# Design review: a minibinder against a Pseudomonas carbamoyltransferase domain

The target is a carbamoyltransferase C-terminal domain-containing protein from an unclassified Pseudomonas.

Target sequence: MQYQDVESLEGFDREPFTSHRAAEILSQGKILGWVQGRYELGPRALGNRSILAAPFPYDNLTKLNSIKCREGFRPIAPVCIESEMHHFFYPSSPSPFMLEFREVISQDIPAVTHIDRSARPQSVNQKQNPRLYALLKEFERITGVAVLCNTSLNFNGYGFINKISDLRSFSIQHNLDGFIFMNDIYLRKANAQ

Starting binder, the first reference: NSEENKRLVERYIKGVAKYYDKMTPEQKKKYEELLYLLKNGMISSKEALRSAYLLYYAVVILQ

The two are predicted to dock like this:
Amino acid sequence: MQYQDVESLEGFDREPFTSHRAAEILSQGKILGWVQGRYELGPRALGNRSILAAPFPYDNLTKLNSIKCREGFRPIAPVCIESEMHHFFYPSSPSPFMLEFREVISQDIPAVTHIDRSARPQSVNQKQNPRLYALLKEFERITGVAVLCNTSLNFNGYGFINKISDLRSFSIQHNLDGFIFMNDIYLRKANAQ
Amino acid sequence: NSEENKRLVERYIKGVAKYYDKMTPEQKKKYEELLYLLKNGMISSKEALRSAYLLYYAVVILQ
């Protein structure tokens, strides 16, 4: 594996990624970009070019839509640990491709619960996406909730992310709290704003 | 696991108890209900963790 220099990112604090730290940051209410996997063009990076947030409180729906520059009421999809679907959704069968609306049977995930109490969840297991699964497991360990908000990370009209400078620019322009890029967490420095 | 969940529940309950006078009536009701359910063994450790953490988030983190 070729070692590459890690770029210094103006305005951000950097730390090594662990599932525990990322889950801890999300549990504290931060909204993070999630960019994993190889640098690829196109939508095949599904689930690895995301914005993640706690599914509570309800206001995270509004915040996520603001970051995405769209109407504040637009639904935000949940991602859920496959084995825990029965706590949050009915039917509880696996839903790896987000094809069906399900009833939300929990009161604990308001930011991903539509006004009619429906959602279109994506289920995930360890084989499908081991890093996202590990993050969800740590989030569940801390909070008891096996669900995160998971929405597409779109910018520049092309719908994908190829390099860290794109993430920096997006975060500043759209007021994202930080992002996880490969093996590092980048958090915007606290400011008086 | 059940023992880790119980430990976290105790930690979160201790955390929110410090802010009891600042809770809304709805938060106080949820707090008292959680304590009742725990005292009487009427709630699973994972369900208790969810309830305790959501209260902790609303009362402590959002302060």
């Amino acid at each position: 594996m070729q070692y590459q220099d890690v770029e210094s990112l103006e305005g951000f604090d950097r730390e090594p990624f662990t599932s525990h730290r990322a889950a801890e940051i999300l549990s504290q209410g931060k909204i993070l970009g999630w960019v994993q996997g190889r640098y690829e063009l196109g939508p095949r990076a599904l689930g690895n070019r995301s914005i993640l947030a706690a599914p509570f409180p309800y206001d995270n729906l509004t915040k996520l839509n603001s970051i995405k520059c769209r109407e504040g009421f637009r639904p935000i999809a949940p991602v859920c640990i496959e084995s825990e679907m029965h706590h949050f959704f009915y039917p509880s069968s696996p839903s790896p491709f987000m094809l069906e609306f399900r009833e939300v049977i929990s009161q604990d995930i308001p930011a991903v619960t539509h006004i009619d109490r429906s959602a279109r969840p994506q289920s995930v297991n360890q084989k499908q996406n081991p890093r996202l699964y590990a993050l969800l497991k740590e989030f569940e360990r801390i909070t008891g909730v096996a669900v995160l908000c998971n929405t597409s990370l779109n910018f520049n009209g092309y719908g994908f992310i190829n390099k860290i400078s794109d993430l920096r620019s997006f975060s500043i322009q759209h007021n994202l709290d930080g992002f996880i890029f490969m093996n590092d967490i980048y958090l915007r420095k606290a400011n008086a704003q | 696991n059940s023992e880790e969940n119980k430990r976290l529940v105790e930690r979160y309950i201790k955390g929110v108890a410090k802010y009891y006078d600042k809770m809304t009536p709805e938060q106080k009701k949820k707090y008292e209900e959680l304590l009742y359910l725990l005292k009487n063994g009427m709630i699973s450790s994972k369900e208790a963790l969810r309830s305790a953490y959501l209260l902790y988030y609303a009362v402590v983190i959002l302060q």

All structures and binding effects described here are computed, not measured.

## The periphery and the face of helix 3

One would expect the G15E/L62A mutant to bind more tightly than the starting binder. Neither position 15 in helix 1 nor position 62 in the C-terminal loop keeps a contact with the target, before or after, so the interface does not explain the gain. Replacing glycine may steady the helix, but the two effects cannot be separated. This mutant becomes the reference.

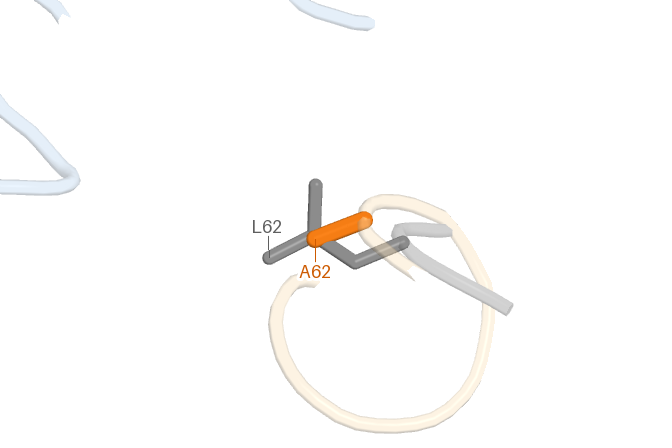
L62A, with the old side chain gray and the new one orange; target residues, blue in close-ups, are too distant to appear here. Here and below, any dashes link polar atoms that lie close in one sampled model; only those that persist from model to model count as bonds in the text.

E26S/Y53H against the reference: predicted to be far weaker. The binder's Tyr53, in helix 3, lies against the target's Ser27, Phe56 and Thr143 and hydrogen bonds to both the backbone and side chain of Ser27. Histidine keeps all of this except the side-chain bond, and the binder's Tyr57 gains contact with target Gln28. The lost bond and smaller ring are plausible causes, although E26S, away from the target in helix 2, may contribute.

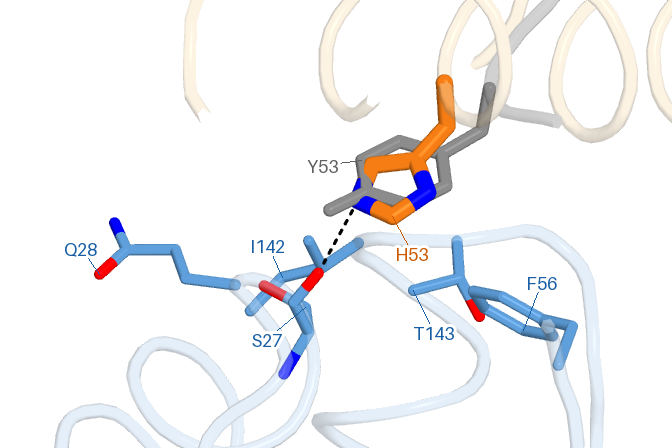
Y53H beside target Ser27, Gln28, Phe56, Ile142 and Thr143.

For R50Q, the computed verdict is detrimental. The binder's Arg50, in helix 3, hydrogen bonds to the backbone of target Gly144 and rests against Gly144 and Val145. Glutamine preserves the Gly144 interactions but loses Val145, suggesting that arginine's reach matters as well as its hydrogen bond.

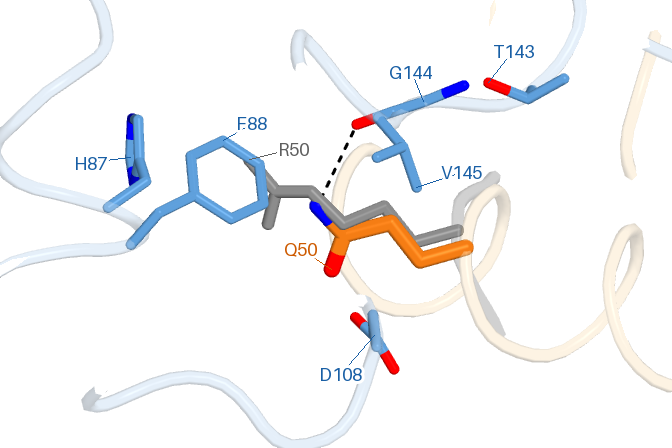
R50Q near target Phe88, Asp108, Gly144 and Val145.

In comparison to the reference, the binder carrying L49Q shows a large loss of predicted affinity. Its original Leu49, in helix 3, covers target Thr143 and Gly144, where a helix gives way to a loop. The mutant cannot be placed reliably on the target, so its contacts are unknown. A polar amide probably pays a price for shedding water in a spot that suits leucine.

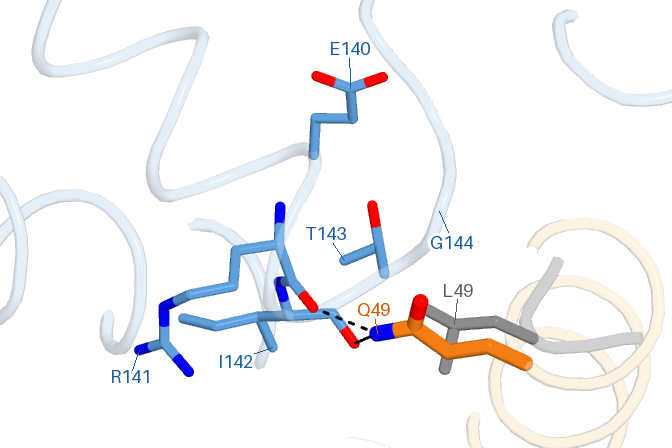
L49Q alongside the target stretch from Glu140 to Gly144.

## Helix 1 away from the target, and the center of the interface

One would expect the Y19R mutant to bind more tightly than the reference. Neither tyrosine nor arginine at this helix 1 position makes lasting contact with the target, leaving the improvement without a clear structural cause. Y19R joins G15E/L62A in the reference.

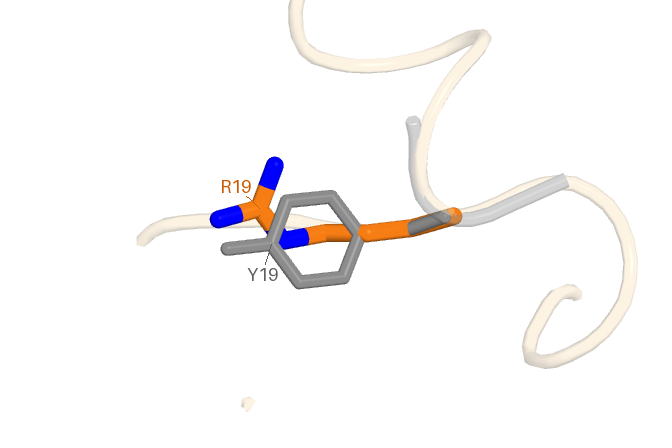
Y19R, with no target residue near enough to show.

Y53D against the reference: far weaker in the prediction. Aspartate is too short to reproduce the tyrosine's coverage of target Ser27, Phe56 and Thr143, and no dependable bound arrangement emerges. Together with the histidine mutant, this suggests that the site prefers a large, neutral ring able to reach the Ser27 side chain.

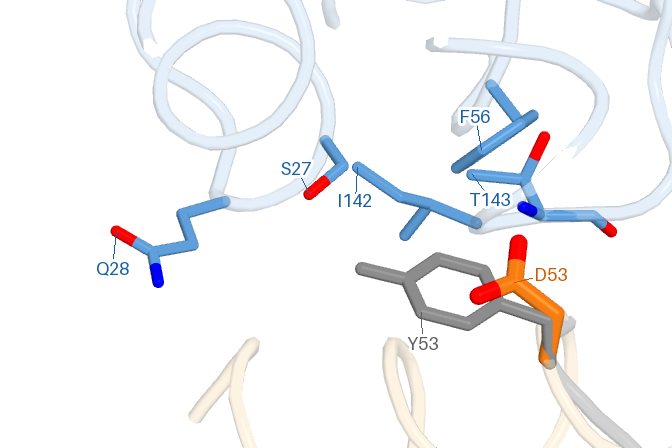
Y53D laid onto the earlier design's pose, near target Ser27, Phe56 and Thr143.

The R50M replacement is predicted to be strongly detrimental. In the current reference, the binder's Arg50 touches target Phe88, Gly144 and Val145, bonds to the Gly144 backbone and forms a salt bridge with Asp108. Methionine retains the packing but neither polar interaction. A long side chain alone therefore seems insufficient without the charged, hydrogen-bonding tip.

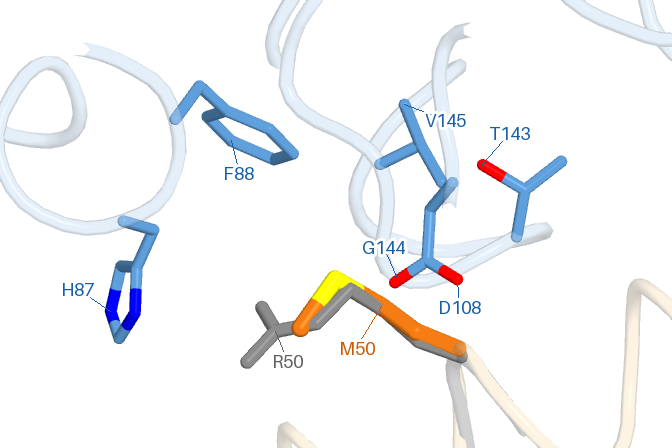
R50M among target Phe88, Asp108, Gly144 and Val145.

## Polar contacts and the flanks of helix 3

Compared with the reference, the binder carrying E4S/K46R/I61E shows a large drop in modelled affinity. Beforehand, binder Glu4 in helix 1 pairs with target Arg141. In helix 3, Lys46 bridges target Glu84 and Glu140, and Ile61 leans on target Gln28. The mutant's placement is uncertain. Serine removes a charge, arginine reshapes one and glutamate adds one at a packing contact, so any of them could be responsible.

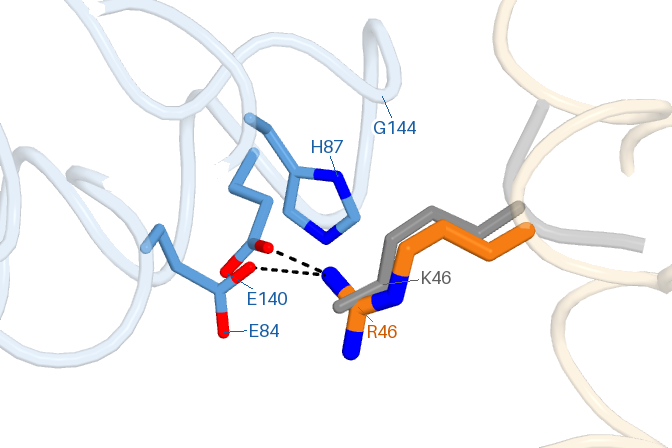
K46R with target Glu84, His87, Glu140 and Gly144.

One would expect the Y12F mutant to bind much more weakly than the reference. The binder's Tyr12, in helix 1, hydrogen bonds to the backbone of target Ile142. Phenylalanine lacks only the hydroxyl, yet the complex is no longer modelled with confidence. That bond probably helps anchor helix 1 against the end of the target helix.

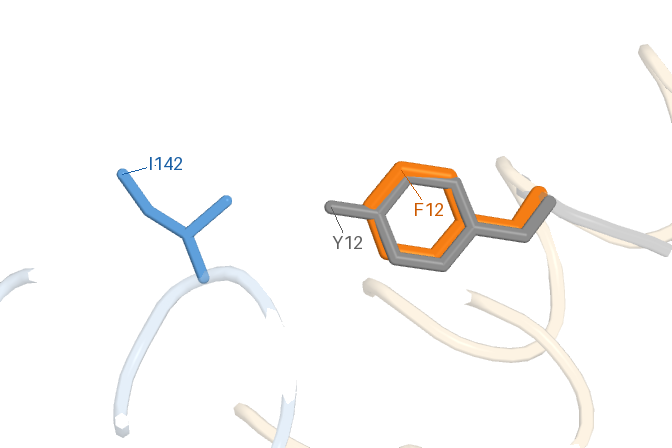
Y12F next to target Ile142.

E47D/R50E/Y57D against the reference: computed to be far weaker. In the reference, binder Glu47 already sits near the like-charged target Asp108, while Tyr57, further along helix 3, lies over target Gly29, Phe56 and Pro57. The mutant has no trustworthy placement. Reversing the charge at position 50 likely adds repulsion from Asp108, and Asp57 offers no ring for packing, but their shares are unresolved.

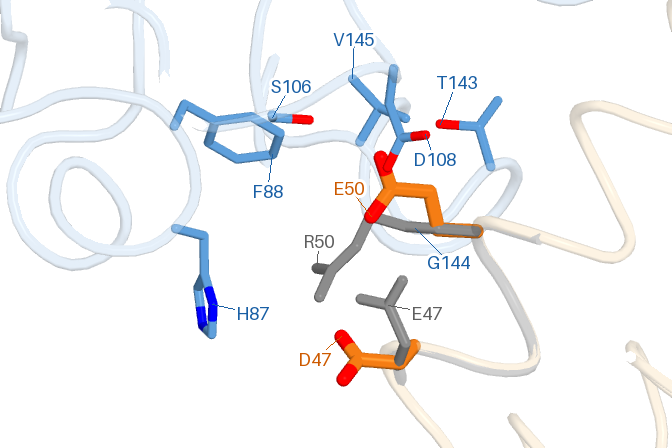
E47D/R50E laid onto the earlier design's pose, near target Phe88, Ser106, Asp108 and Gly144.

For E47P/R50T, the predicted verdict is strongly detrimental. Proline removes the acid near target Asp108 and makes no stable contact itself. Binder Thr50 touches Asp108 and bonds to the backbones of target Thr143 and Gly144, while binder Lys46 gains packing against Gly144. These additions apparently cannot offset the lost salt bridge, the lost packing on Phe88 and Val145, or any strain that proline puts on helix 3.

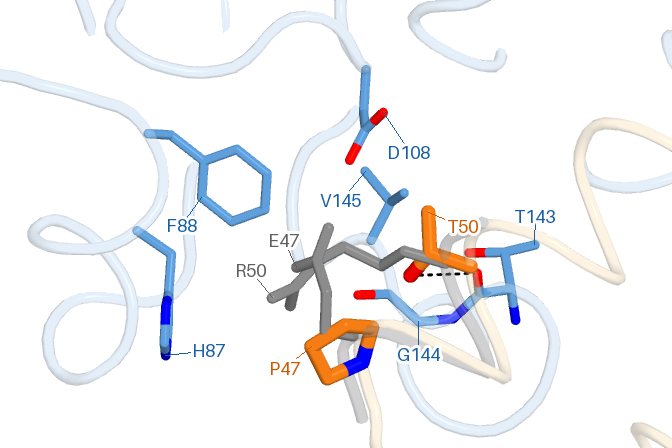
E47P/R50T beside target Phe88, Asp108, Thr143, Gly144 and Val145.

Relative to the reference, the K46F/E47Q/Y57H mutant shows a large loss of expected affinity. Phenylalanine cannot replace the lysine's salt bridges to target Glu84 and Glu140, and histidine offers a smaller, more polar ring to target Gly29, Phe56 and Pro57. Any relief from neutralizing binder Glu47 appears to be outweighed. How this mutant would sit on the target is unclear.

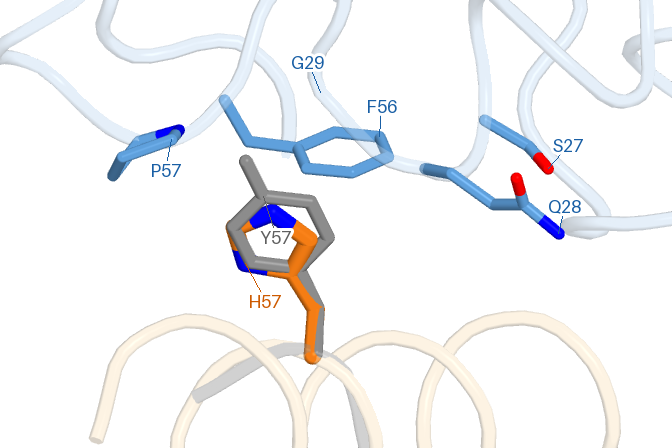
Y57H laid onto the earlier design's pose, by target Gly29, Phe56 and Pro57.

## Along helix 1

One would expect the L8K/I13T/D21G mutant to bind more tightly than the reference. The binder's Leu8 only grazes target Arg141 and Ile142, whereas Lys8 hydrogen bonds to the Arg141 backbone, despite bringing like charges close. Binder Glu4 stops packing against Arg141 but keeps its salt bridge. Positions 13 and 21 have no persistent target contact in either form. The new bond is a plausible source of the gain, though L8K is not tested alone. All three replacements enter the reference.

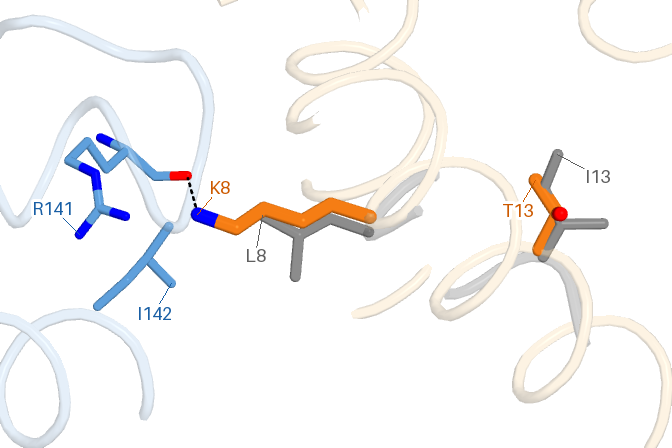
L8K/I13T with target Arg141 and Ile142.

R11A/A17G/M23L against the reference: predicted to be roughly equivalent. Positions 11 and 17 in helix 1 and position 23 in the following loop do not engage the target steadily, before or after, which fits the neutral result. These replacements are not carried forward.

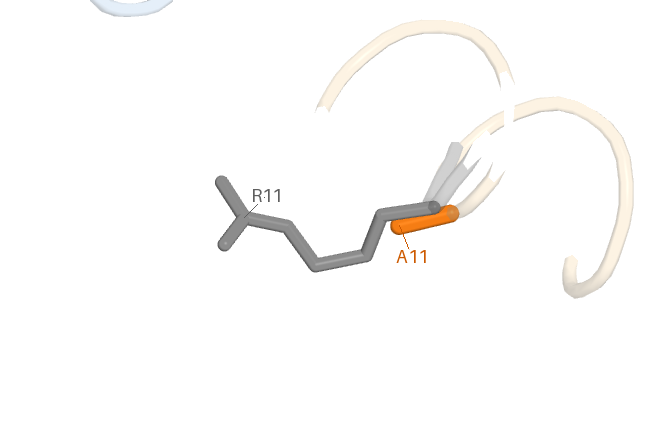
R11A, with no target residue within drawing range.

## The target's Phe56 patch and the contacts around its Arg141

The E4F/L54A/Y57E mutant is computed to be strongly detrimental to binding. The binder's Leu54, in helix 3, normally rests on target Phe56 and Asp108, and Tyr57 also covers Phe56. Alanine and glutamate would thin that cover, while Phe4 cannot form a salt bridge with target Arg141. With no reliable complex and no single replacement to compare, the cause remains unassigned.

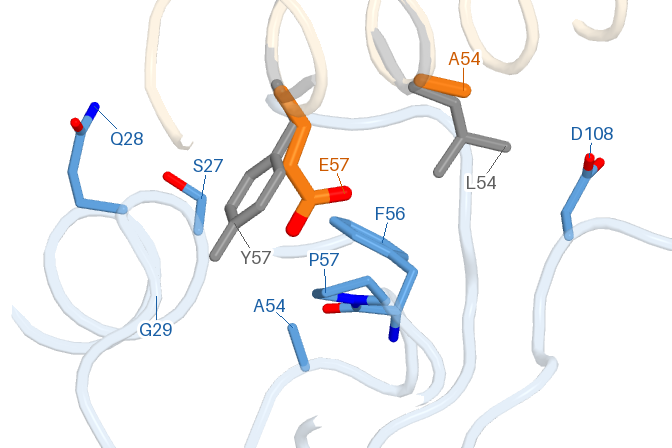
L54A/Y57E laid onto the earlier design's pose, near target Gly29, Phe56, Pro57 and Asp108.

In comparison to the reference, the binder carrying Y12E/K46I/L54R shows a steep fall in predicted affinity. It gives up the tyrosine that bonds to target Ile142 and the lysine that pairs with Glu84 and Glu140, and puts a charge where leucine meets Phe56. No convincing binding mode results. Y12F suggests that losing the tyrosine could suffice, so this mutant says little about the other two positions.

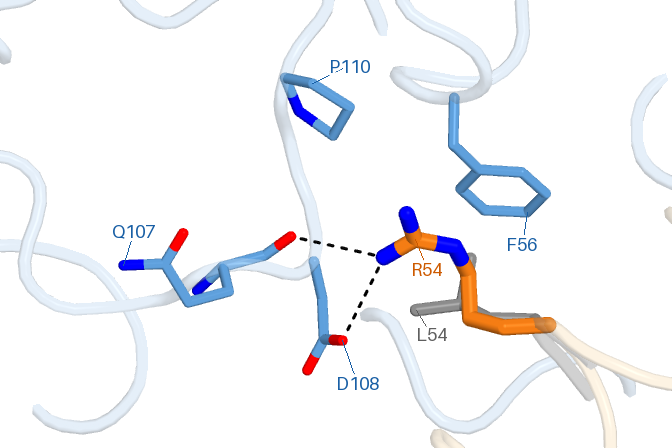
L54R among target Phe56, Gln107, Asp108 and Pro110.

## The whole interface

The best design carries L8K/I13T/G15E/Y19R/D21G/L62A. It is predicted to bind far better than the starting binder, with a confidently modelled interface.

Final sequence: NSEENKRKVERYTKEVAKRYGKMTPEQKKKYEELLYLLKNGMISSKEALRSAYLLYYAVVIAQ

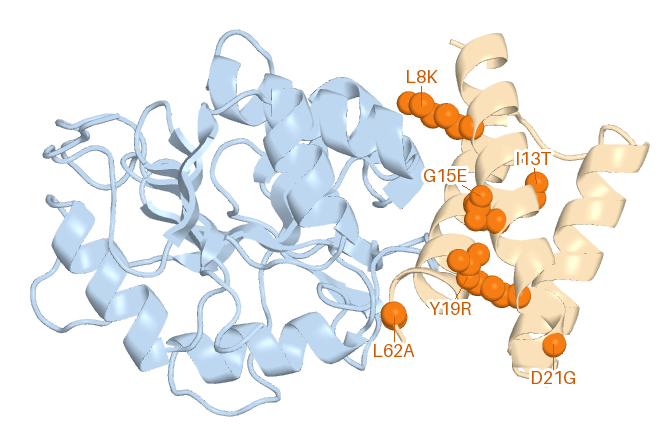
The final complex, with the target pale blue, the binder pale orange and side chains that differ from the start as orange spheres.

The predictions favor preserving four binder residues, each supported by single replacements. Tyr12 supplies a hydroxyl to the target's Ile142 backbone, and nonpolar Leu49 covers target Thr143 and Gly144. Arg50 combines reach, a bond to the target's Gly144 backbone and a positive charge for Asp108. Tyr53 bonds to target Ser27 and lays its ring against Phe56, Ile142 and Thr143.

Evidence from combined replacements is less direct. It favors an acid at binder position 4 for target Arg141, lysine at 8 for that residue's backbone, and lysine at 46 for Glu84 and Glu140. It also supports binder Leu54 and Tyr57 over target Phe56, and binder Ile61 against target Gln28.

The predictions disfavor shrinking the interface tyrosines, putting polar or charged groups in place of hydrophobic packing, and removing the positive charge at position 50. The modelled gains all come from mutants that leave these contact residues in place and alter other positions in helix 1 or the C-terminal loop.